Student: The target is nucleoside diphosphate kinase: MNNLSIPDITLPASDHRRLERLARVGAAQGDVDAHFLLSEINRAEIVPDSAARLDSIVTMGSWVTFWINWGFPRETRQLVYPEDYASERTQIPVMSPLGAALVGLKVGSEIPFFTAGRTNVVRIESVSRGGPNDVVRALFSNQVFQGNPDDDEPGPSAA

The starting minibinder is: HKRFVSEEQKRKVANKYREPLEGFEEEYGGYLTPEQLAEFKRQVRSAIAAFEKNEIDIDEYFLQQGLIFFKGYKIVRRARQQ

The predicted pose of the binder on its target:
């Protein structure tokens, strides 16, 4: 028996229902990221929205702290539906390689994902329902390279 | 039930995911033995061929590639800890 397997996916019923509709529409339009998302959703274990183990699982709306390529850069961003996507700095659209890879994974999971022909690994350090500290953490984490906290509101338009 | 995609969609999926093999080898290939790397490349290419021939559907294709790359990354992670 092979002991090595990809991480399981667990989704609350409400997330699964909405994600399936979204992914089916995108897949019908030929979107490769939507096809991947649909494949992930189809293998998910569906649990009641009230299930306690969801506290450690990336669900829609979660603030996720993660590392790409083993710890650098460390980022905190919110996993959102496309219609709620407004800021690359603080958000991850679920219809993206990273977003589709994260949804339904538990804290401590590592999984490969692919961008522009490049192979990456993401590791999930923590998840939370969100609050002022998560927003502050996202803004400071994403501005580390500039090193200047003088910006009042850096929120660029969604792409 | 099986999800087979059009030839046009198949080409888009295959083109988007052929490059990850080259990227993995370029960035992480040094962490694998020659035998490990050869087996990894063989498995990736075998999954692509099976998908292109409709021997596996798109859901099975993503699952196979996910497993192959996940195994490859486990080797890399272990080697980086050395």
């Amino acid at each position: 028996m092979n002991n090595l397997s990809i991480p399981d996916i667990t989704l609350p019923a409400s997330d699964h229902r909405r994600l399936e509709r979204l992914a089916r529409v995108g897949a019908a339009q030929g979107d490769v990221d939507a096809h991947f998302l649909l494949s992930e959703i189809n293998r998910a274990e569906i649990v009641p929205d009230s299930a306690a183990r969801l506290d450690s699982i990336v669900t829609m709306g979660s603030w996720v702290t993660f590392w790409i390529n083993w710890g650098f850069p460390r980022e905190t961003r919110q996993l959102v539906y496309p219609e709620d996507y407004a800021s690359e700095r603080t958000q991850i659209p679920v219809m993206s390689p990273l977003g589709a890879a994260l949804v339904g994974l538990k804290v401590g999971s590592e999984i490969p994902f692919f961008t522009a022909g490049r192979t990456n690994v993401v590791r999930i350090e923590s998840v939370s329902r969100g609050g002022p500290n998560d927003v502050v953490r996202a803004l400071f984490s994403n501005q580390v390279f500039q090193g200047n906290p003088d910006d009042d509101e850096p929120g660029p338009s969604a792409a | 039930h099986k999800r087979f995609v059009s030839e046009e969609q198949k080409r888009k999926v295959a083109n988007k995911y052929r490059e990850p093999l080259e990227g993995f080898e370029e960035e992480y290939g040094g962490y694998l033995t020659p035998e490990q790397l050869a087996e990894f490349k063989r498995q990736v290419r075998s999954a692509i061929a099976a998908f292109e021939k409709n021997e596996i559907d798109i859901d099975e294709y993503f699952l196979q590639q996910g497993l192959i790359f996940f195994k490859g990354y486990k080797i890399v992670r272990r080697a980086r800890q050395q």

How does it sit on the target?

Tutor: Every structure and outcome here is computed, and none has been checked by experiment. The binder engages through helices 1 and 3. Helix 1 runs past target Val32, Phe114 and Thr119, with salt bridges to target Asp33 and Arg118. Helix 3 lies against the target helix carrying His35 and Phe36, the target's N-terminal loop, and target Pro112 and Trp70. Binder Arg3 reaches in from a loop. This is our first working design, the best so far against which a variant is judged.

Student: Binder Glu19, in helix 1, grazes target Ala116 and Gly117, while Phe62, in helix 3, rests on target His35, Phe36 and Ser39. True or false: Glu19→Leu + Phe62→Asn is predicted to bind less tightly.

Tutor: True, far less tightly. The variant has no reliable placement, so there are no new contacts to read. Exchanging a broad ring for a small amide plausibly removes important packing, but either substitution could contribute.

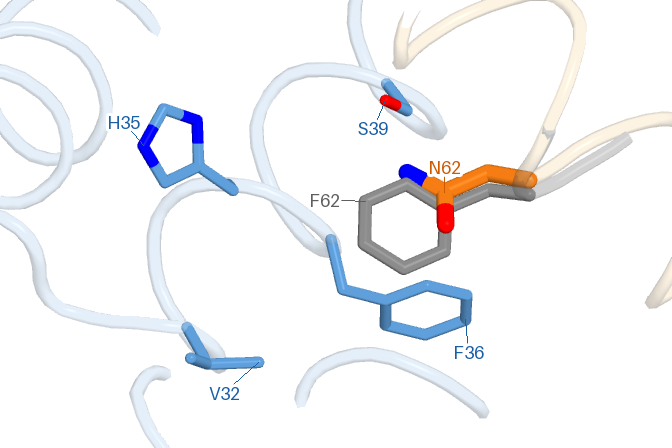
Phe62→Asn, laid onto the earlier design's pose, with the old side chain gray, the new one orange, and target Val32, His35, Phe36 and Ser39 blue. These views use one predicted model apiece and draw its polar contacts as dashes; a bond that most other predictions lack is treated as absent in the text.

Student: Binder Phe70, in helix 3, contacts target Leu4, Ser5, Ile6, Pro7 and Pro112. Should Phe70→His be considered a downgrade?

Tutor: No, it is predicted to be a lateral move, so Phe70 stays. Histidine keeps target Pro112 and hydrogen-bonds to the backbone of target Ser5 and Glu110. Those bonds may offset the packing that it and its neighbours lose on the target's N-terminal loop.

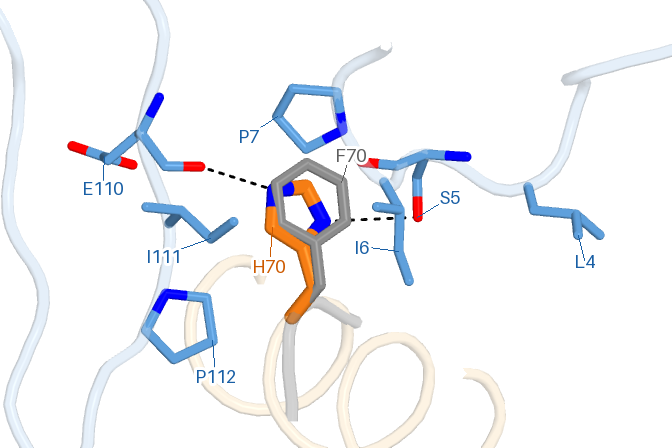
Phe70→His beside target Ser5, Ile6, Glu110 and Pro112.

Student: In helix 1, Gln9 touches target Gly30 and Pro20 touches target Phe114. Does Gln9→Val + Pro20→Leu weaken or strengthen binding?

Tutor: It strengthens predicted binding, and this becomes the working design. Val9 adds contact with target His35, and Leu20 stays on target Phe114, though binder Lys16 slips off target Val32. Extra nonpolar packing may help, as may removing a proline that interrupts helical hydrogen bonding. Their shares cannot be separated.

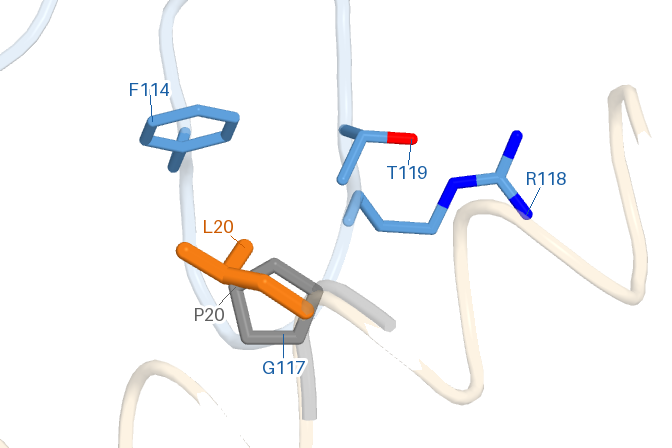
Pro20→Leu beside target Phe114 and Gly117.

Student: From those new contacts at Val9 and Leu20, classify the effect of Val9→Thr + Leu20→Ile on binding: increased, decreased or unchanged.

Tutor: Essentially unchanged in the prediction, so neither is kept. Thr9 only skims target Gly30 and His35, Ile20 meets target Phe114 and Gly117, and binder Leu63 leaves target Ile6. Both replacements preserve size, which may be why they are tolerated.

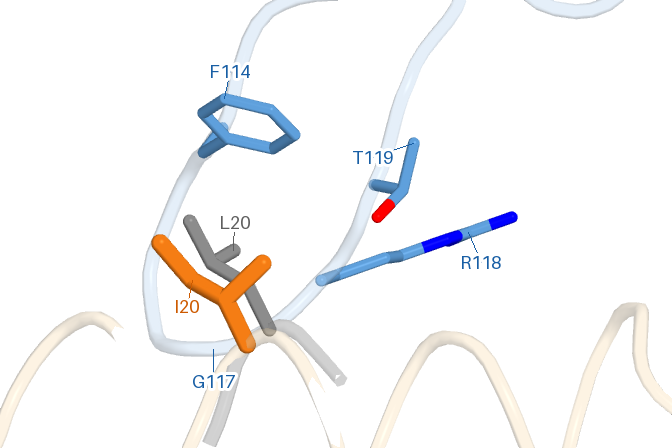
Leu20→Ile beside target Phe114 and Gly117.

Student: Also in helix 1, Val13 lies against target Val32, and Tyr28 now against target Thr119. Is Val13→Ile + Tyr28→Phe a better binder than the working design?

Tutor: No, it is predicted to be poorer and is dropped. Ile13 still meets target Val32, but Phe28 hardly reaches target Thr119, and binder Arg77 ends up near the like-charged target Arg123. The extra bulk at 13 or the missing hydroxyl at 28 might shift the fit.

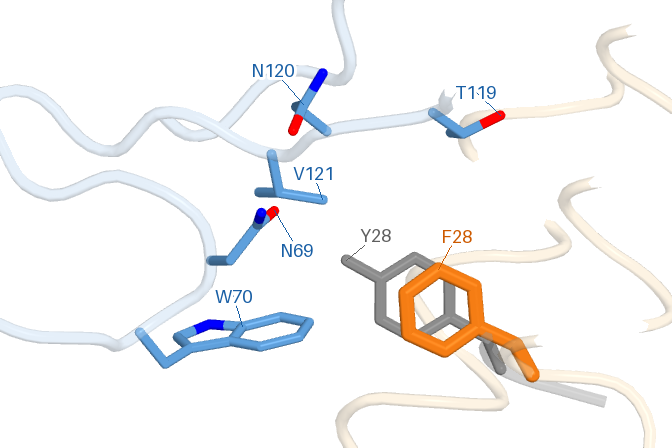
Tyr28→Phe beside target Asn69, Trp70 and Thr119.

Student: Glu27, in helix 1, forms a salt bridge with target Arg118, and Leu63, in helix 3, contacts target Ile6. True or false: Glu27→Ala + Leu63→Glu is expected to bind less tightly.

Tutor: True, by a wide margin, so both are discarded. Neither new residue holds a lasting contact. Alanine cannot pair with arginine, and a charged glutamate is a poor partner for isoleucine, so both losses may count.

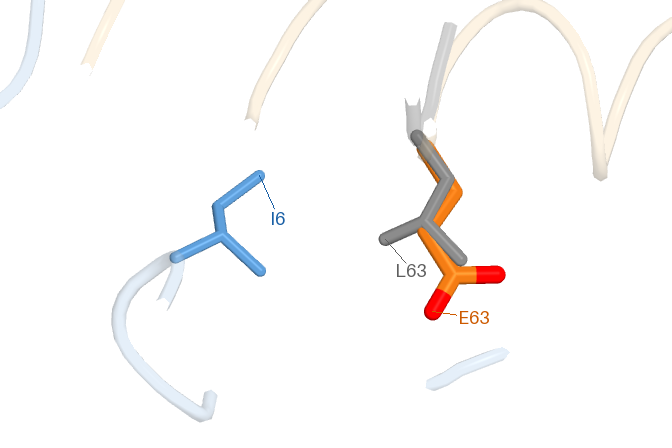
Leu63→Glu beside target Ile6.

Student: Binder Arg3 hydrogen-bonds to target His35 and Ser39 and leans on target Leu38. Arg80, in helix 3, rests on target Trp70. Is Arg3→Ile + Arg80→Met a downgrade?

Tutor: Yes, a large predicted downgrade, and both arginines stay. Ile3 merely brushes target Asn42, and Met80 finds no steady partner. An isoleucine side chain cannot replace those hydrogen bonds, a likely cost, although the pair does not isolate it.

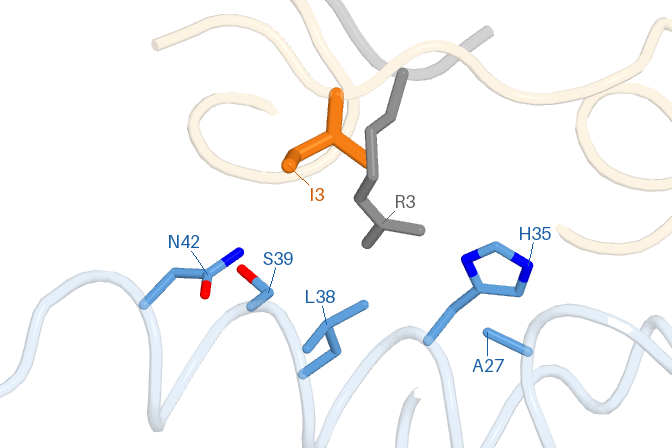
Arg3→Ile beside target His35, Leu38, Ser39 and Asn42.

Student: With binder Leu20 on target Phe114 and binder Tyr28 on target Thr119, does Leu20→Ile + Tyr28→Phe weaken or strengthen binding?

Tutor: Neither; predicted binding is steady, and the working design stands. Ile20 keeps target Phe114, and Phe28 contacts target Trp70 and Thr119. The hydroxyl seems dispensable here, which casts suspicion on Val13→Ile in the earlier pair without proving it responsible.

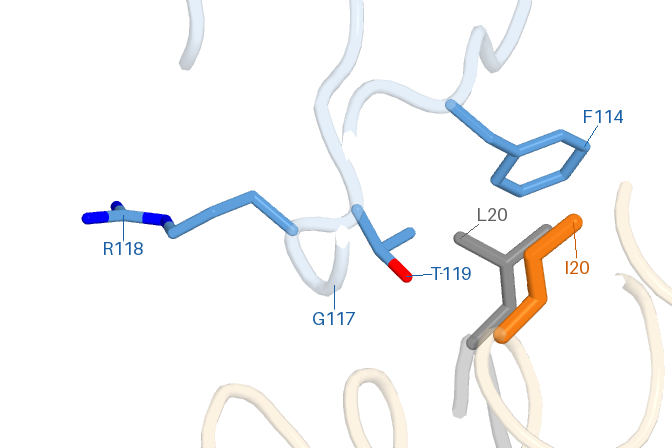
Leu20→Ile with target Phe114, Gly117, Arg118 and Thr119.

Student: Binder Phe62 covers target His35, Phe36 and Ser39. With Phe62→Gln alone, is binding increased, decreased or unchanged?

Tutor: Greatly decreased in the prediction, so Phe62 remains. The binder adopts a different pose, with Gln62 against target Arg18 and Val136. This single substitution suggests that the ring anchors the binder on the target helix in a way a polar amide cannot.

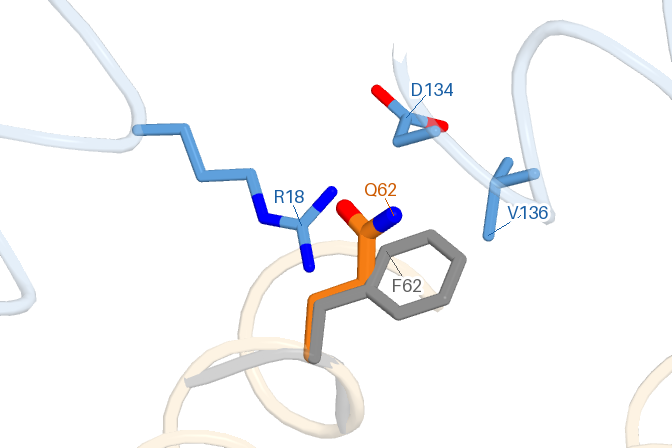
Phe62→Gln, with the old binder laid onto the new pose, beside target Arg18, Asp134 and Val136.

Student: In helix 3, Phe70 now touches target Ser5, Ile6, Pro7 and Pro112, while binder Arg78 has no regular partner. Is Phe70→Leu + Arg78→Glu a better binder?

Tutor: Yes, it is predicted to be better and becomes the working design. Leu70 contacts target Leu4 and Pro112, binder Glu78 stays free, and binder Phe24 regains target Thr119. Leucine may let the helices settle more comfortably, or the charge reversal may help indirectly. The contacts do not settle it.

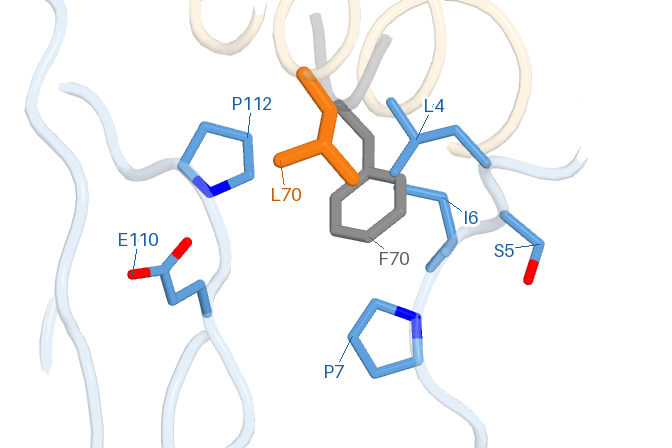
Phe70→Leu beside target Leu4, Ser5, Ile6, Pro7 and Pro112.

Student: Glu27→Leu + Leu70→Pro replaces both the partner of target Arg118 and the leucine on target Leu4 and Pro112. True or false: modelled binding is less tight.

Tutor: True, much less tight, and the variant is set aside. Neither position keeps a stable contact. The salt bridge is gone, and proline probably distorts helix 3. Both variants that remove Glu27 fare badly, but each carries another suspect substitution.

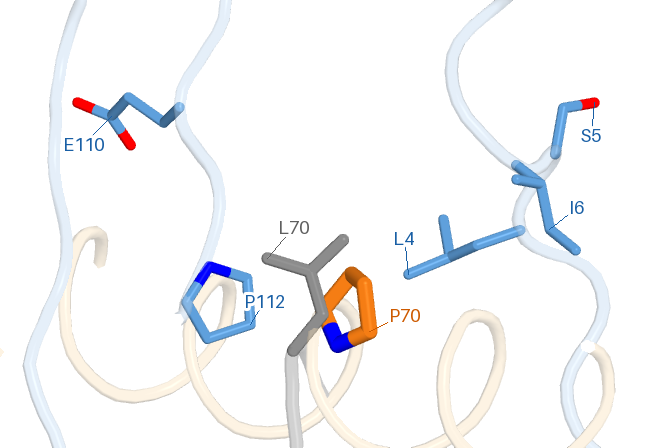
Leu70→Pro beside target Leu4, Ile6 and Pro112.

Student: Binder Leu70 has those same contacts, and Arg77, further along helix 3, lies on target Trp70 and pairs with target Glu110. Should Leu70→Trp + Arg77→Asn count as a downgrade?

Tutor: Yes, a predicted downgrade, so it is not kept. The binder's new tryptophan spreads over target Ser5, Ile6 and Glu110 through Pro112, bonding to the backbone of that serine. Binder Asn77 hydrogen-bonds to target Trp70. These gains may fail to repay the lost salt bridge, or the large ring may fit awkwardly.

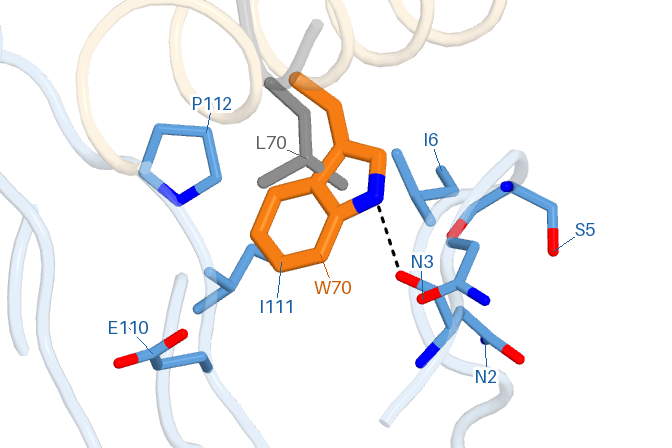
Leu70→Trp beside target Ser5, Ile6, Glu110, Ile111 and Pro112.

Student: In helix 3, Lys74 contacts target Leu4, and Arg80 now only grazes target Trp70. Does Lys74→Gln + Arg80→Lys weaken or strengthen binding?

Tutor: Neither; computed binding holds level, and nothing is carried forward. Gln74 and Lys80 reproduce the old contacts, presumably because such light packing needs little more than a long, flexible side chain.

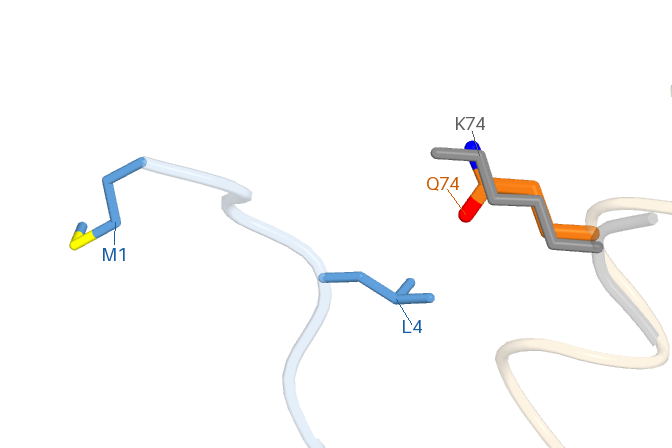
Lys74→Gln beside target Met1 and Leu4.

Student: Binder Phe62 currently sits on target His35 and Phe36, and binder Lys74 on target Leu4. How would you classify binding after Phe62→Ile + Lys74→Met?

Tutor: Decreased, according to the prediction, so the working design stays. Ile62 touches target Phe36 and Ser39 but misses His35, while Met74 touches target Leu4 and Glu110. Being nonpolar may not suffice at 62 without a flat ring, though Met74 could share the blame.

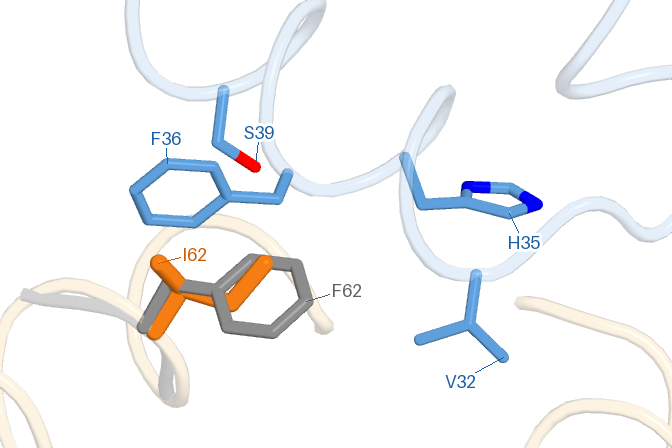
Phe62→Ile beside target His35, Phe36 and Ser39.

Student: Binder Tyr28 now only skims target Asn69 and Thr119. Is Tyr28→Trp a better binder?

Tutor: No, the two are predicted to be on par, and Tyr28 stays. Trp28 settles against target Asn69 and Trp70, and binder Leu20 gains target Arg118. The added contact brings no clear benefit, suggesting that this position accepts various aromatic rings.

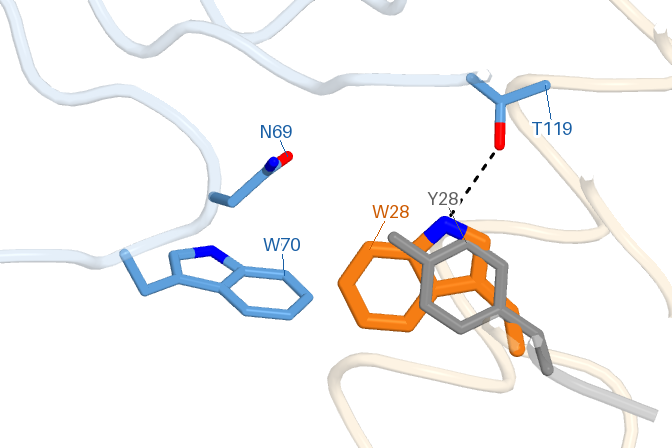
Tyr28→Trp beside target Asn69, Trp70 and Thr119.

Student: Tyr73, in helix 3, presses on target Trp70 and Val121. True or false: Tyr73→Met is predicted to bind less tightly.

Tutor: False; it is predicted to bind more tightly and becomes the working design. Met73 keeps both partners and adds target Thr119, whose backbone now hydrogen-bonds with binder Tyr28. Binder Glu27 also gains packing with target Arg118, and binder Leu70 with target Val121. A slimmer, flexible side chain probably lets its neighbours close onto the target's strands.

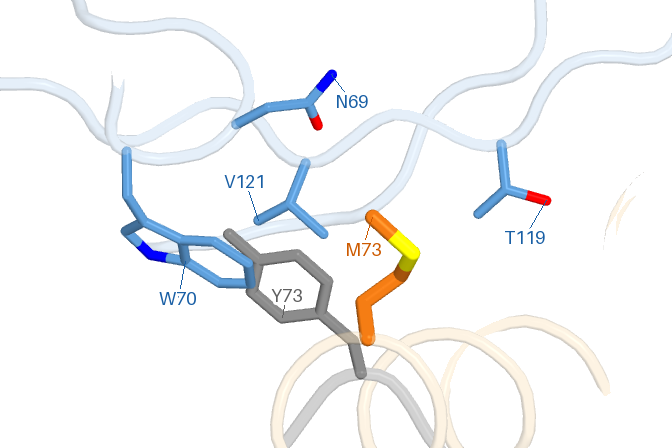
Tyr73→Met beside target Trp70, Thr119 and Val121.

Student: Binder Glu78 now brushes target Asn2. Is Glu78→Thr a downgrade?

Tutor: No, a sideways step in the prediction, so Glu78 is retained. Thr78 makes no persistent contact. A negative charge seems unnecessary here, though removing the original arginine could still have mattered.

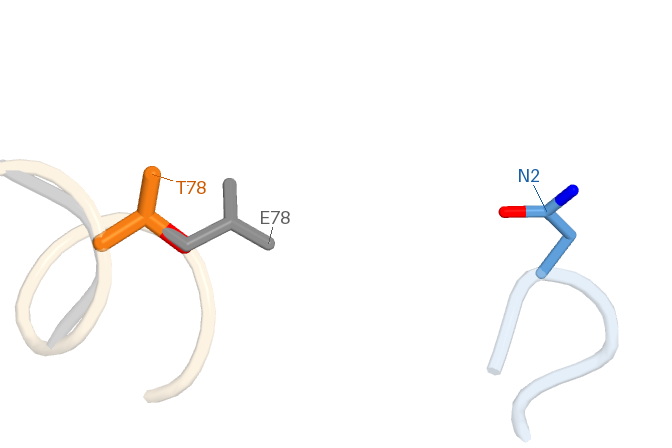
Glu78→Thr beside target Asn2.

Student: Binder Glu19 just reaches target Gly117. Does Glu19→Met weaken or strengthen binding?

Tutor: Neither; expected binding is about the same, and Glu19 stays. Met19 makes the same glancing contact, so this position probably lies too near the rim to matter much.

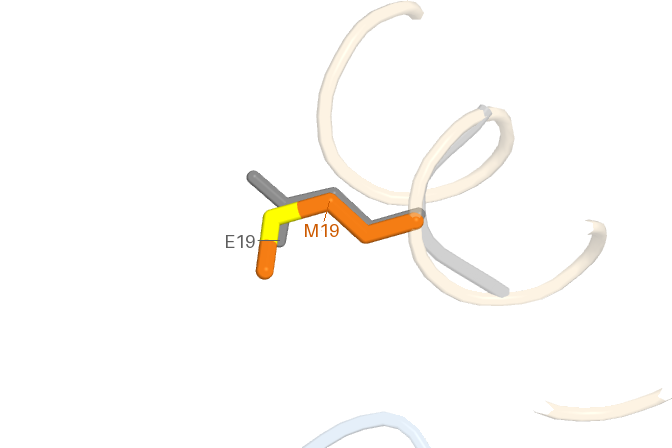
Glu19→Met, with no target residue close enough to be drawn.

Student: Which design comes out best overall?

Tutor: The one carrying Gln9→Val + Pro20→Leu + Phe70→Leu + Tyr73→Met + Arg78→Glu: HKRFVSEEVKRKVANKYRELLEGFEEEYGGYLTPEQLAEFKRQVRSAIAAFEKNEIDIDEYFLQQGLIFLKGMKIVREARQQ

Its interface is modelled with confidence, and its predicted binding is far better than the starting design's.

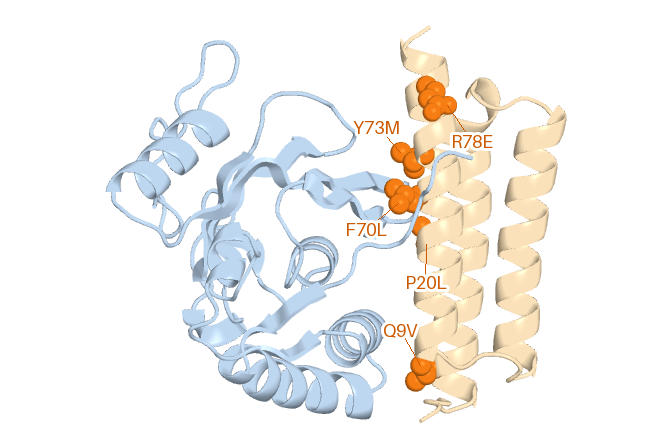
The whole final complex, with the target pale blue, the binder pale orange, and side chains that differ from the start as orange spheres.

Student: What does this target want from a binder?

Tutor: The predictions favor phenylalanine at binder position 62, against target His35, Phe36 and Ser39, and flexible, nonpolar methionine at 73, against target Trp70, Thr119 and Val121. Single substitutions support both. Paired substitutions point less firmly to valine at 9, an aliphatic residue at 20 on target Phe114, and leucine at 70 on target Pro112. They also favor keeping binder Arg3 for hydrogen bonds, Leu63 for packing, and Glu27 and Arg77 for salt bridges to target Arg118 and Glu110.

Binder positions 19 and 78 appear permissive, and 28 takes different aromatics. The predictions argue against a polar amide at 62 and, more tentatively, proline within the contact helices, a negative charge at 63, and extra bulk at 13 or 70.